# Reading a minibinder interface on glutamine amidotransferase

An arginine stands out at this site on glutamine amidotransferase, its positive charge projecting from a strand beside a loop bearing alanine, methionine and proline. Facing it is a 94-residue minibinder with three helices.

Target sequence: MTASLSAHALPVLILHTGDPNDTLRARHGGYGEQLRAAAGLAPEQAQIVPVFRGERPQAPSAYRAALITGSPAMVTDHEPWSEDTAQWLRTAAAAGLPMFGVCYGHQLLAYALGGEVGDNPAGREVGTQAITLTEAGLNDAMLQGMPEHFPAQTVHMQTLLRLTDGARVLARSAMDPHQLIRWTPTCYSAQFHPEFGAAFLREHLEYYAEPYGREGIDAQARAQAVGDTPQAATLLRRFLRTCAAA

Starting binder sequence: MNANDLFSPGDPDSSAVAQFFRAFLIDQLRGALLGGIAGEEILARYQRIIEGYERLAREASPADAETKAEYETHALVYRQAYRRFRELLRRARA

The two are predicted to dock like this:
Amino acid sequence: MTASLSAHALPVLILHTGDPNDTLRARHGGYGEQLRAAAGLAPEQAQIVPVFRGERPQAPSAYRAALITGSPAMVTDHEPWSEDTAQWLRTAAAAGLPMFGVCYGHQLLAYALGGEVGDNPAGREVGTQAITLTEAGLNDAMLQGMPEHFPAQTVHMQTLLRLTDGARVLARSAMDPHQLIRWTPTCYSAQFHPEFGAAFLREHLEYYAEPYGREGIDAQARAQAVGDTPQAATLLRRFLRTCAAA
Amino acid sequence: MNANDLFSPGDPDSSAVAQFFRAFLIDQLRGALLGGIAGEEILARYQRIIEGYERLAREASPADAETKAEYETHALVYRQAYRRFRELLRRARA
């Protein structure tokens, strides 16, 4: 019983903020498990806390990092569990906890830190989209060795409308200028989904083809264009290695 | 009506960003037409989108000049689409 007493044996918190529809969940798992797998964490290395069901994490000092999942919920609805989670994120940021928010988690982290979230004027971004690193992204230690251009899976209606003064934009897409943000040296977030595989996104587009059609989205064409996103898929492991080394 | 008629080669701003947005808007219009969205509703959507990007451009931080420029390009391209689509609707009514 020698190595398990160190501080870097602390688990990674996964703030589980929602799940896909029942069909996708049955085939691909819930968002907490998808994020754990994408982060390269064995089950015993992570604590998945379903905050959207009213469960609450321990104090930030119980964890070596926190990851925040996507959700079908909207940050702008200010549901009580979402507001409680935003407050936890403020406390964790003040304590210096390394954090990475994905999609909804990206927006919730922005909101918690003083940014503004709202509807993208052009509507929903959905599909495999080209992501381009900014100059700041090309020089960021967490992104060392990432190509300047890479594909990523996107599914979102809302976006970051305003950042805080200290935030740095690390990547953009044509439709969303705030795809990857560094909030502090150890807090990051992505609007795109590094955890989604091509099969998940293709099936999502097929499932929602009719309502997306009412929004003016050709979901079948988008589904046919879905591709693998191997560089984006490394992102959570890069974050943990760089910012939250065990 | 053909969504490929939404822009012409002579439209101002030949930047790579504007070209990507024009392709996106053609796809968006095609989807809206396939979805049966009325032409007047499409114009109303363009108008709201233009107003949204104009606001974001005005409110963008000077420290985030690249984002401000992207919002300005969005508004410009949607303005081009609005004018062209309105003309296409007028011709279809005649």

Below, residues numbered above 100 belong to the target and all others to the binder. Every structure and every effect on binding is computed rather than measured.

## 1. Phe24Val

Phe24, in the binder's first helix, rests against the target's Met175. With valine, predicted affinity is higher, and this mutant becomes the current lead. Val24 keeps the methionine contact, while Asp64 loses a salt bridge to Arg172. A smaller side chain may fit more easily, but the contacts do not explain the gain.

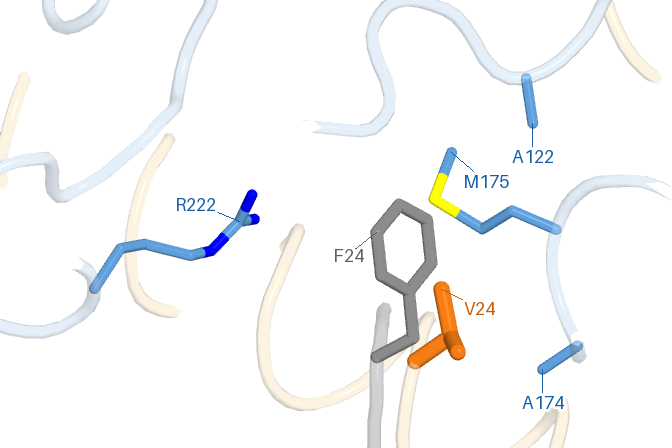
Phe24Val near Met175, with the old side chain gray, the new one orange and target residues blue. Throughout, dashed lines are the polar contacts of just the one model drawn; the text goes by what most predictions agree on, which may be fewer bonds.

## 2. Asp64His

In the current lead, loop residue Asp64 hydrogen-bonds to His178. The mutant scores above that design and is carried forward. His64 lies against Leu163 and Asp165 and hydrogen-bonds to the backbone of Thr164 and Ala167, while Ala63 also reaches Asp165. Histidine probably helps by offering a polar ring without negative charge beside the target's aspartate.

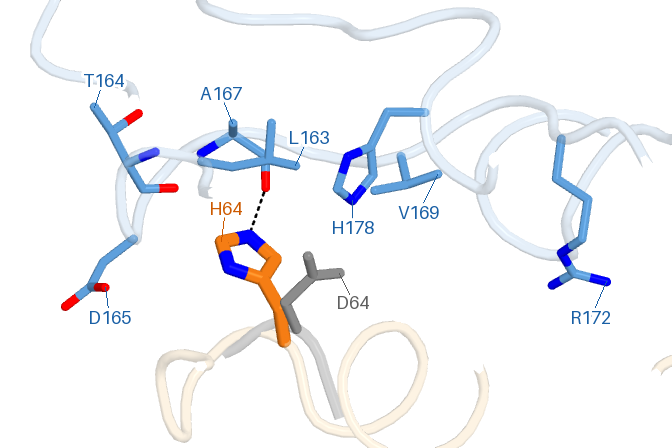
Asp64His with Leu163, Thr164, Asp165, Ala167 and His178.

## 3. Glu70Phe

Glu70, in helix 3, forms a salt bridge with Arg172 and touches Pro177. Predicted affinity is essentially unchanged, so the current lead stays. Phe70 spreads along the loop from Ala174 to Pro177, and this packing may just repay the lost charge pair.

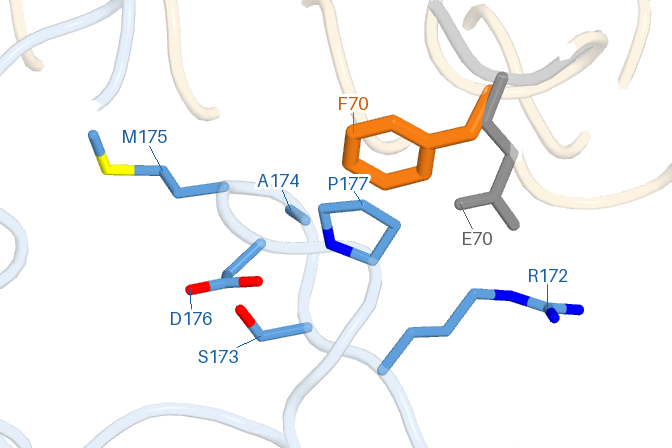
Glu70Phe beside the stretch from Arg172 to Pro177.

## 4. Asp27Ser + Leu56Phe

Asp27 in helix 1 pairs with Arg222, and Leu56 in helix 2 nestles against Pro121 and Leu161. The mutant scores far below the current lead and is dropped. It cannot be placed reliably on the target, so its contacts are unknown. The missing charge, crowding by phenylalanine, or both could be responsible.

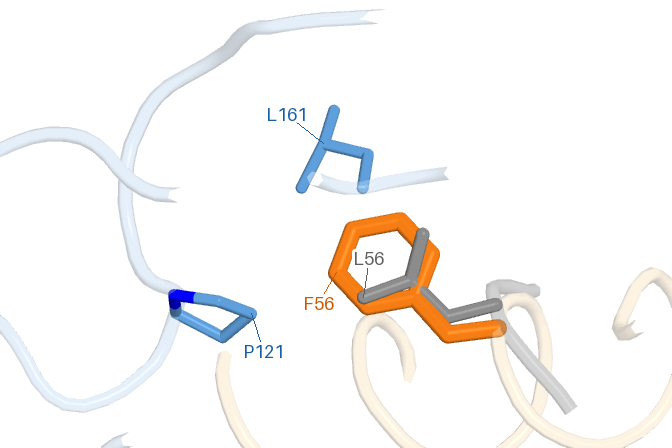
Leu56Phe with Pro121 and Leu161.

## 5. Tyr71Ile

Tyr71, in helix 3, leans on Pro177 and hydrogen-bonds to the Leu161 backbone. Predicted affinity is lower, and tyrosine stays. Ile71 only grazes Pro177, and Thr67 trades its hydrogen bond to His178 for contact with that proline. The position seems to need tyrosine's reach, its hydroxyl, or both.

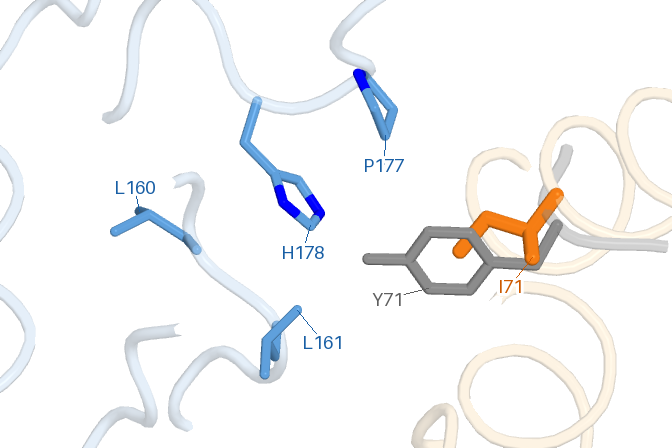
Tyr71Ile among Leu160, Leu161, Pro177 and His178.

## 6. Phe20Glu + Glu70Phe

Phe20 in helix 1 just brushes Ala174, while Glu70 pairs with Arg172. This combination scores above the current lead and replaces it. Glu20 now supplies the salt bridge to Arg172 and touches Ala174, while Phe70 covers Arg172 and the loop from Ala174 to Pro177. Since Glu70Phe alone is neutral, the likely advantage is that Glu20 restores the charge pair from another helix, letting the binder have both packing and charge complementarity.

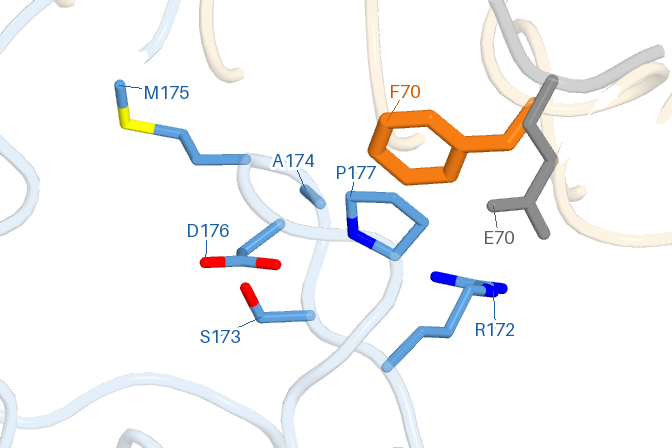
Glu70Phe in the double mutant, with Arg172 through Pro177.

## 7. Asp27Gln

Asp27 still forms its salt bridge with Arg222. The mutant scores level with the current lead and is not kept. Gln27 finds no lasting partner, suggesting that the bridge adds little. That casts suspicion on Leu56Phe in mutant 4, although neither substitution there is tested alone.

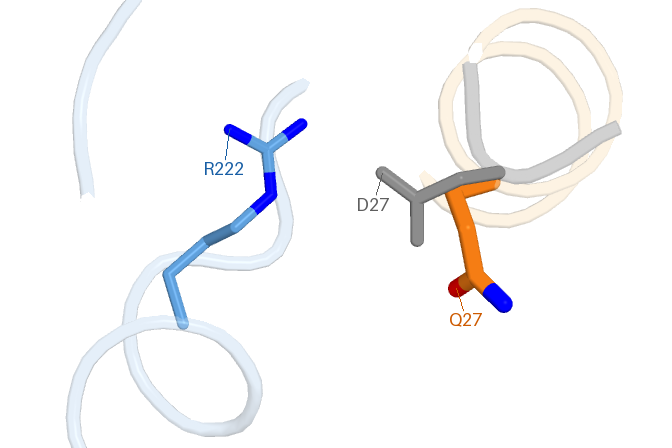
Asp27Gln opposite Arg222.

## 8. His74Met

His74, in helix 3, hydrogen-bonds to the Ala174 backbone. Predicted affinity hardly moves, and histidine remains. Met74 makes only glancing contact with Ala174 and Met175. The hydrogen bond may be worth little once the cost of displacing water is paid.

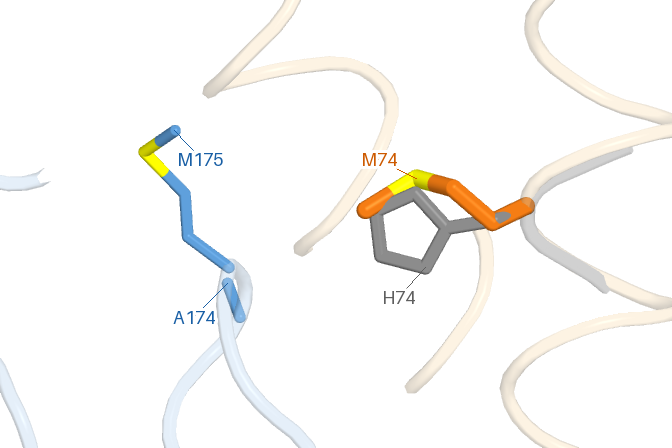
His74Met beside Ala174 and Met175.

## 9. Gln28Leu + Tyr53Ile

Gln28 in helix 1 lightly touches Ala122, Met175 and Gly216, and Tyr53 in helix 2 covers Pro121 and Ala122. The pair scores about the same as the current lead, which stands. Leu28 skims Gly216, Ile217 and Arg222, and Ile53 retains only Pro121. His74 gains contact with Met175 as Glu20 and Phe21 leave Ala174, so small gains and losses may cancel.

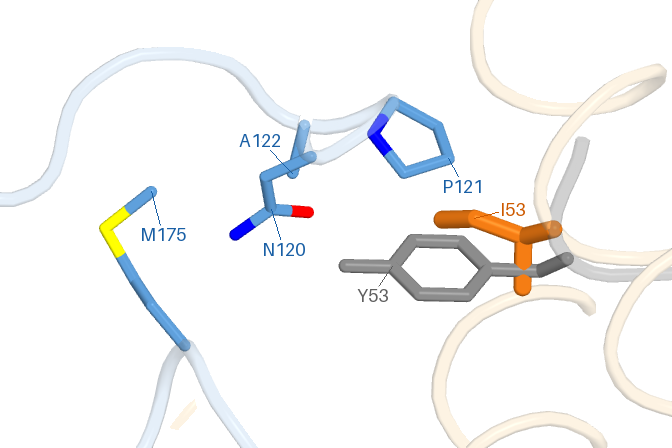
Tyr53Ile with Asn120, Pro121, Ala122 and Met175.

## 10. Glu66Asp + Phe70Leu

In helix 3, Glu66 touches Thr134, and Phe70 spans Arg172 and the adjoining loop. Predicted affinity is similar, and neither substitution is retained. Asp66 has no stable contact, Leu70 keeps Arg172 and Pro177, and Thr67 now meets Pro177 too. A smaller hydrophobic residue apparently suffices at position 70 in this setting.

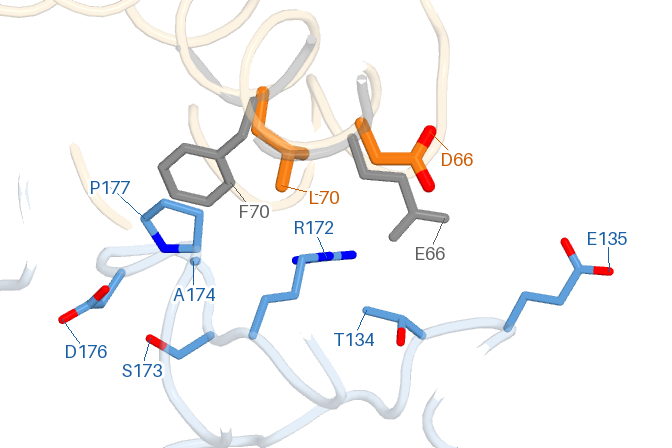
Glu66Asp + Phe70Leu with Thr134, Arg172 and Pro177.

## 11. His64Tyr + Thr67Lys

His64 fits against the loop from Leu163 to Ala167, and Thr67 in helix 3 hydrogen-bonds to His178. Predicted affinity is far lower, and the mutant is discarded. No dependable bound arrangement emerges. Both replacements are larger and could disrupt closely spaced hydrogen bonds, but their effects cannot be separated.

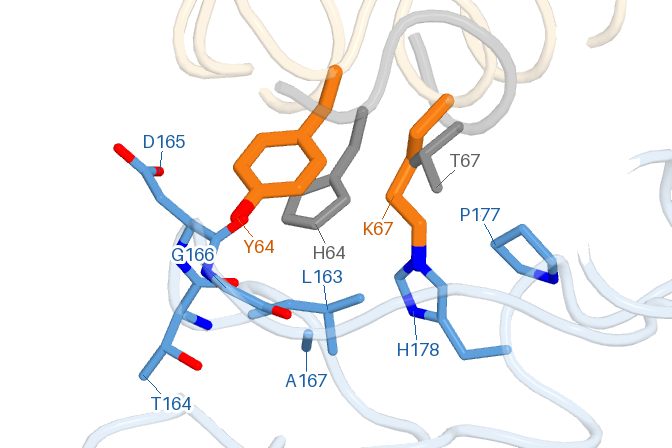
His64Tyr + Thr67Lys laid onto the earlier design's pose, with Leu163 through Ala167, Pro177 and His178.

## 12. Glu66Asn

Glu66 rests against Thr134. With asparagine, the mutant scores on a par with the current lead and is set aside. Asn66 makes no persistent contact, while Tyr71 regains its hydrogen bond to the Leu161 backbone. Touching Thr134 appears dispensable.

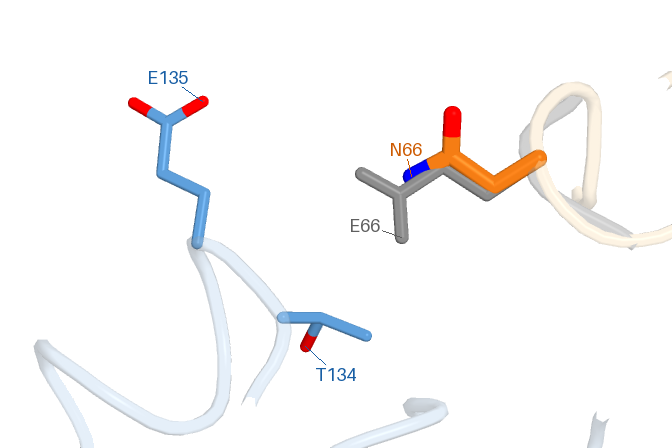
Glu66Asn near Thr134 and Glu135.

## 13. Ser61Arg

Loop residue Ser61 hydrogen-bonds to Asp165. There is no appreciable change in predicted affinity, so serine stays. Arg61 lies against Asp165, forms a salt bridge with it and hydrogen-bonds to the Leu163 backbone. Immobilizing a long side chain may offset these gains, as may a new close approach between the binder's Arg55 and the target's Arg162.

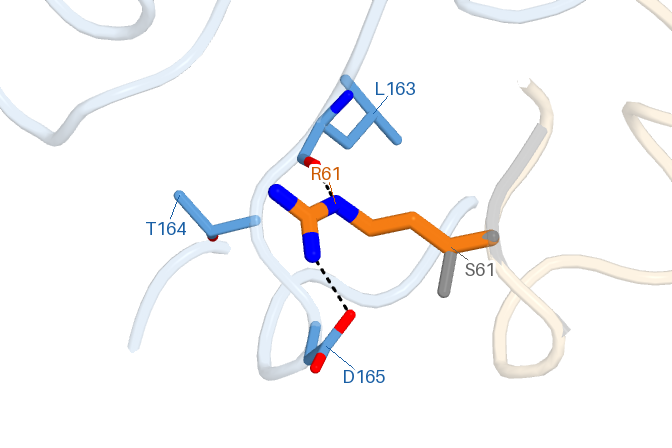
Ser61Arg with Leu163, Thr164 and Asp165.

## 14. Tyr78Ser

Tyr78, in helix 3, now scarcely reaches Ala122. Predicted affinity is higher with serine, making this the current lead. Ser78 itself holds no target residue, but Phe21 shifts its contact from Ala174 to Ala122, while Ile49 loses its packing with Pro121 and Glu66 with Thr134. Removing the ring may let its neighbors settle more favorably.

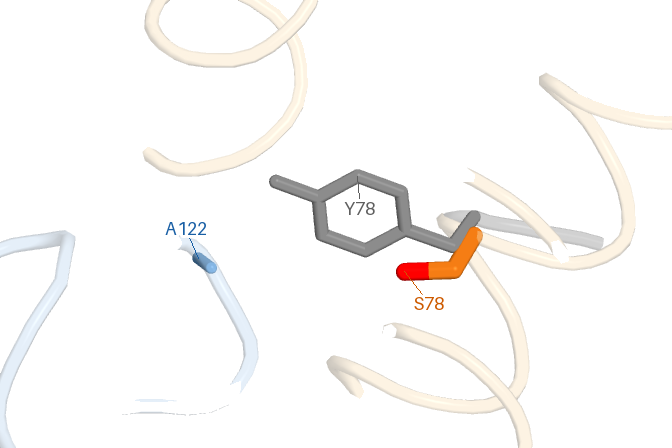
Tyr78Ser near Ala122.

## 15. Glu66Asp

Glu66 is left with only a faint touch on Thr134. The mutant scores much like the current lead and is not adopted. Asp66 has no regular partner, consistent with a position at the edge of the interface.

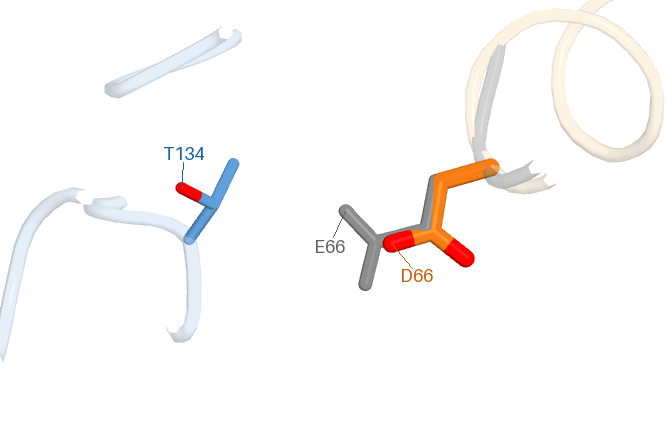
Glu66Asp near Thr134.

## The resulting design

Mutant 14 is the best overall, carrying Phe20Glu + Phe24Val + Asp64His + Glu70Phe + Tyr78Ser. Its predicted affinity is far higher than the starting binder's, and its interface is modelled with confidence.

Final sequence: MNANDLFSPGDPDSSAVAQEFRAVLIDQLRGALLGGIAGEEILARYQRIIEGYERLAREASPAHAETKAFYETHALVSRQAYRRFRELLRRARA

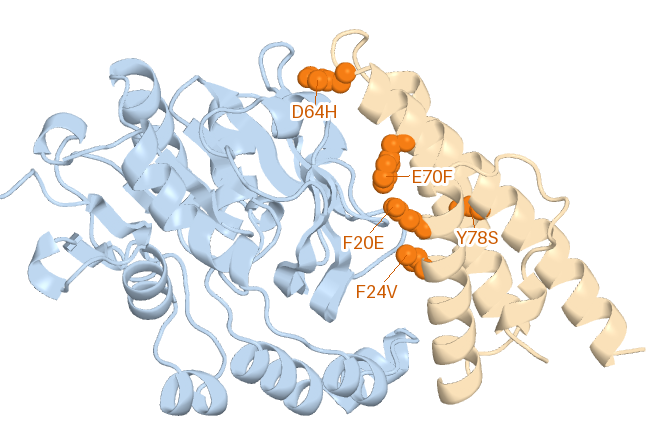
The whole final complex, with the target pale blue, the binder pale orange and side chains that differ from the start as orange spheres.

## What this target wants

Around the target's Arg172, the predictions favor an acidic partner together with hydrophobic cover: glutamate at binder position 20 and phenylalanine, or perhaps leucine, at 70. They also favor compact valine at 24 against Met175, histidine at 64 against the Leu163 loop, tyrosine at 71 on Pro177, and a small serine at 78. Leu56 and Thr67 seem worth preserving, though that evidence comes only from double mutants.

Positions 27, 61, 66 and 74 tolerate the single substitutions tried, so adding or removing a polar contact need not shift predicted affinity. The changes the predictions argue against are isoleucine at 71 and, above all, the pairs Asp27Ser + Leu56Phe and His64Tyr + Thr67Lys, both of which add bulk where the binder already meets the target.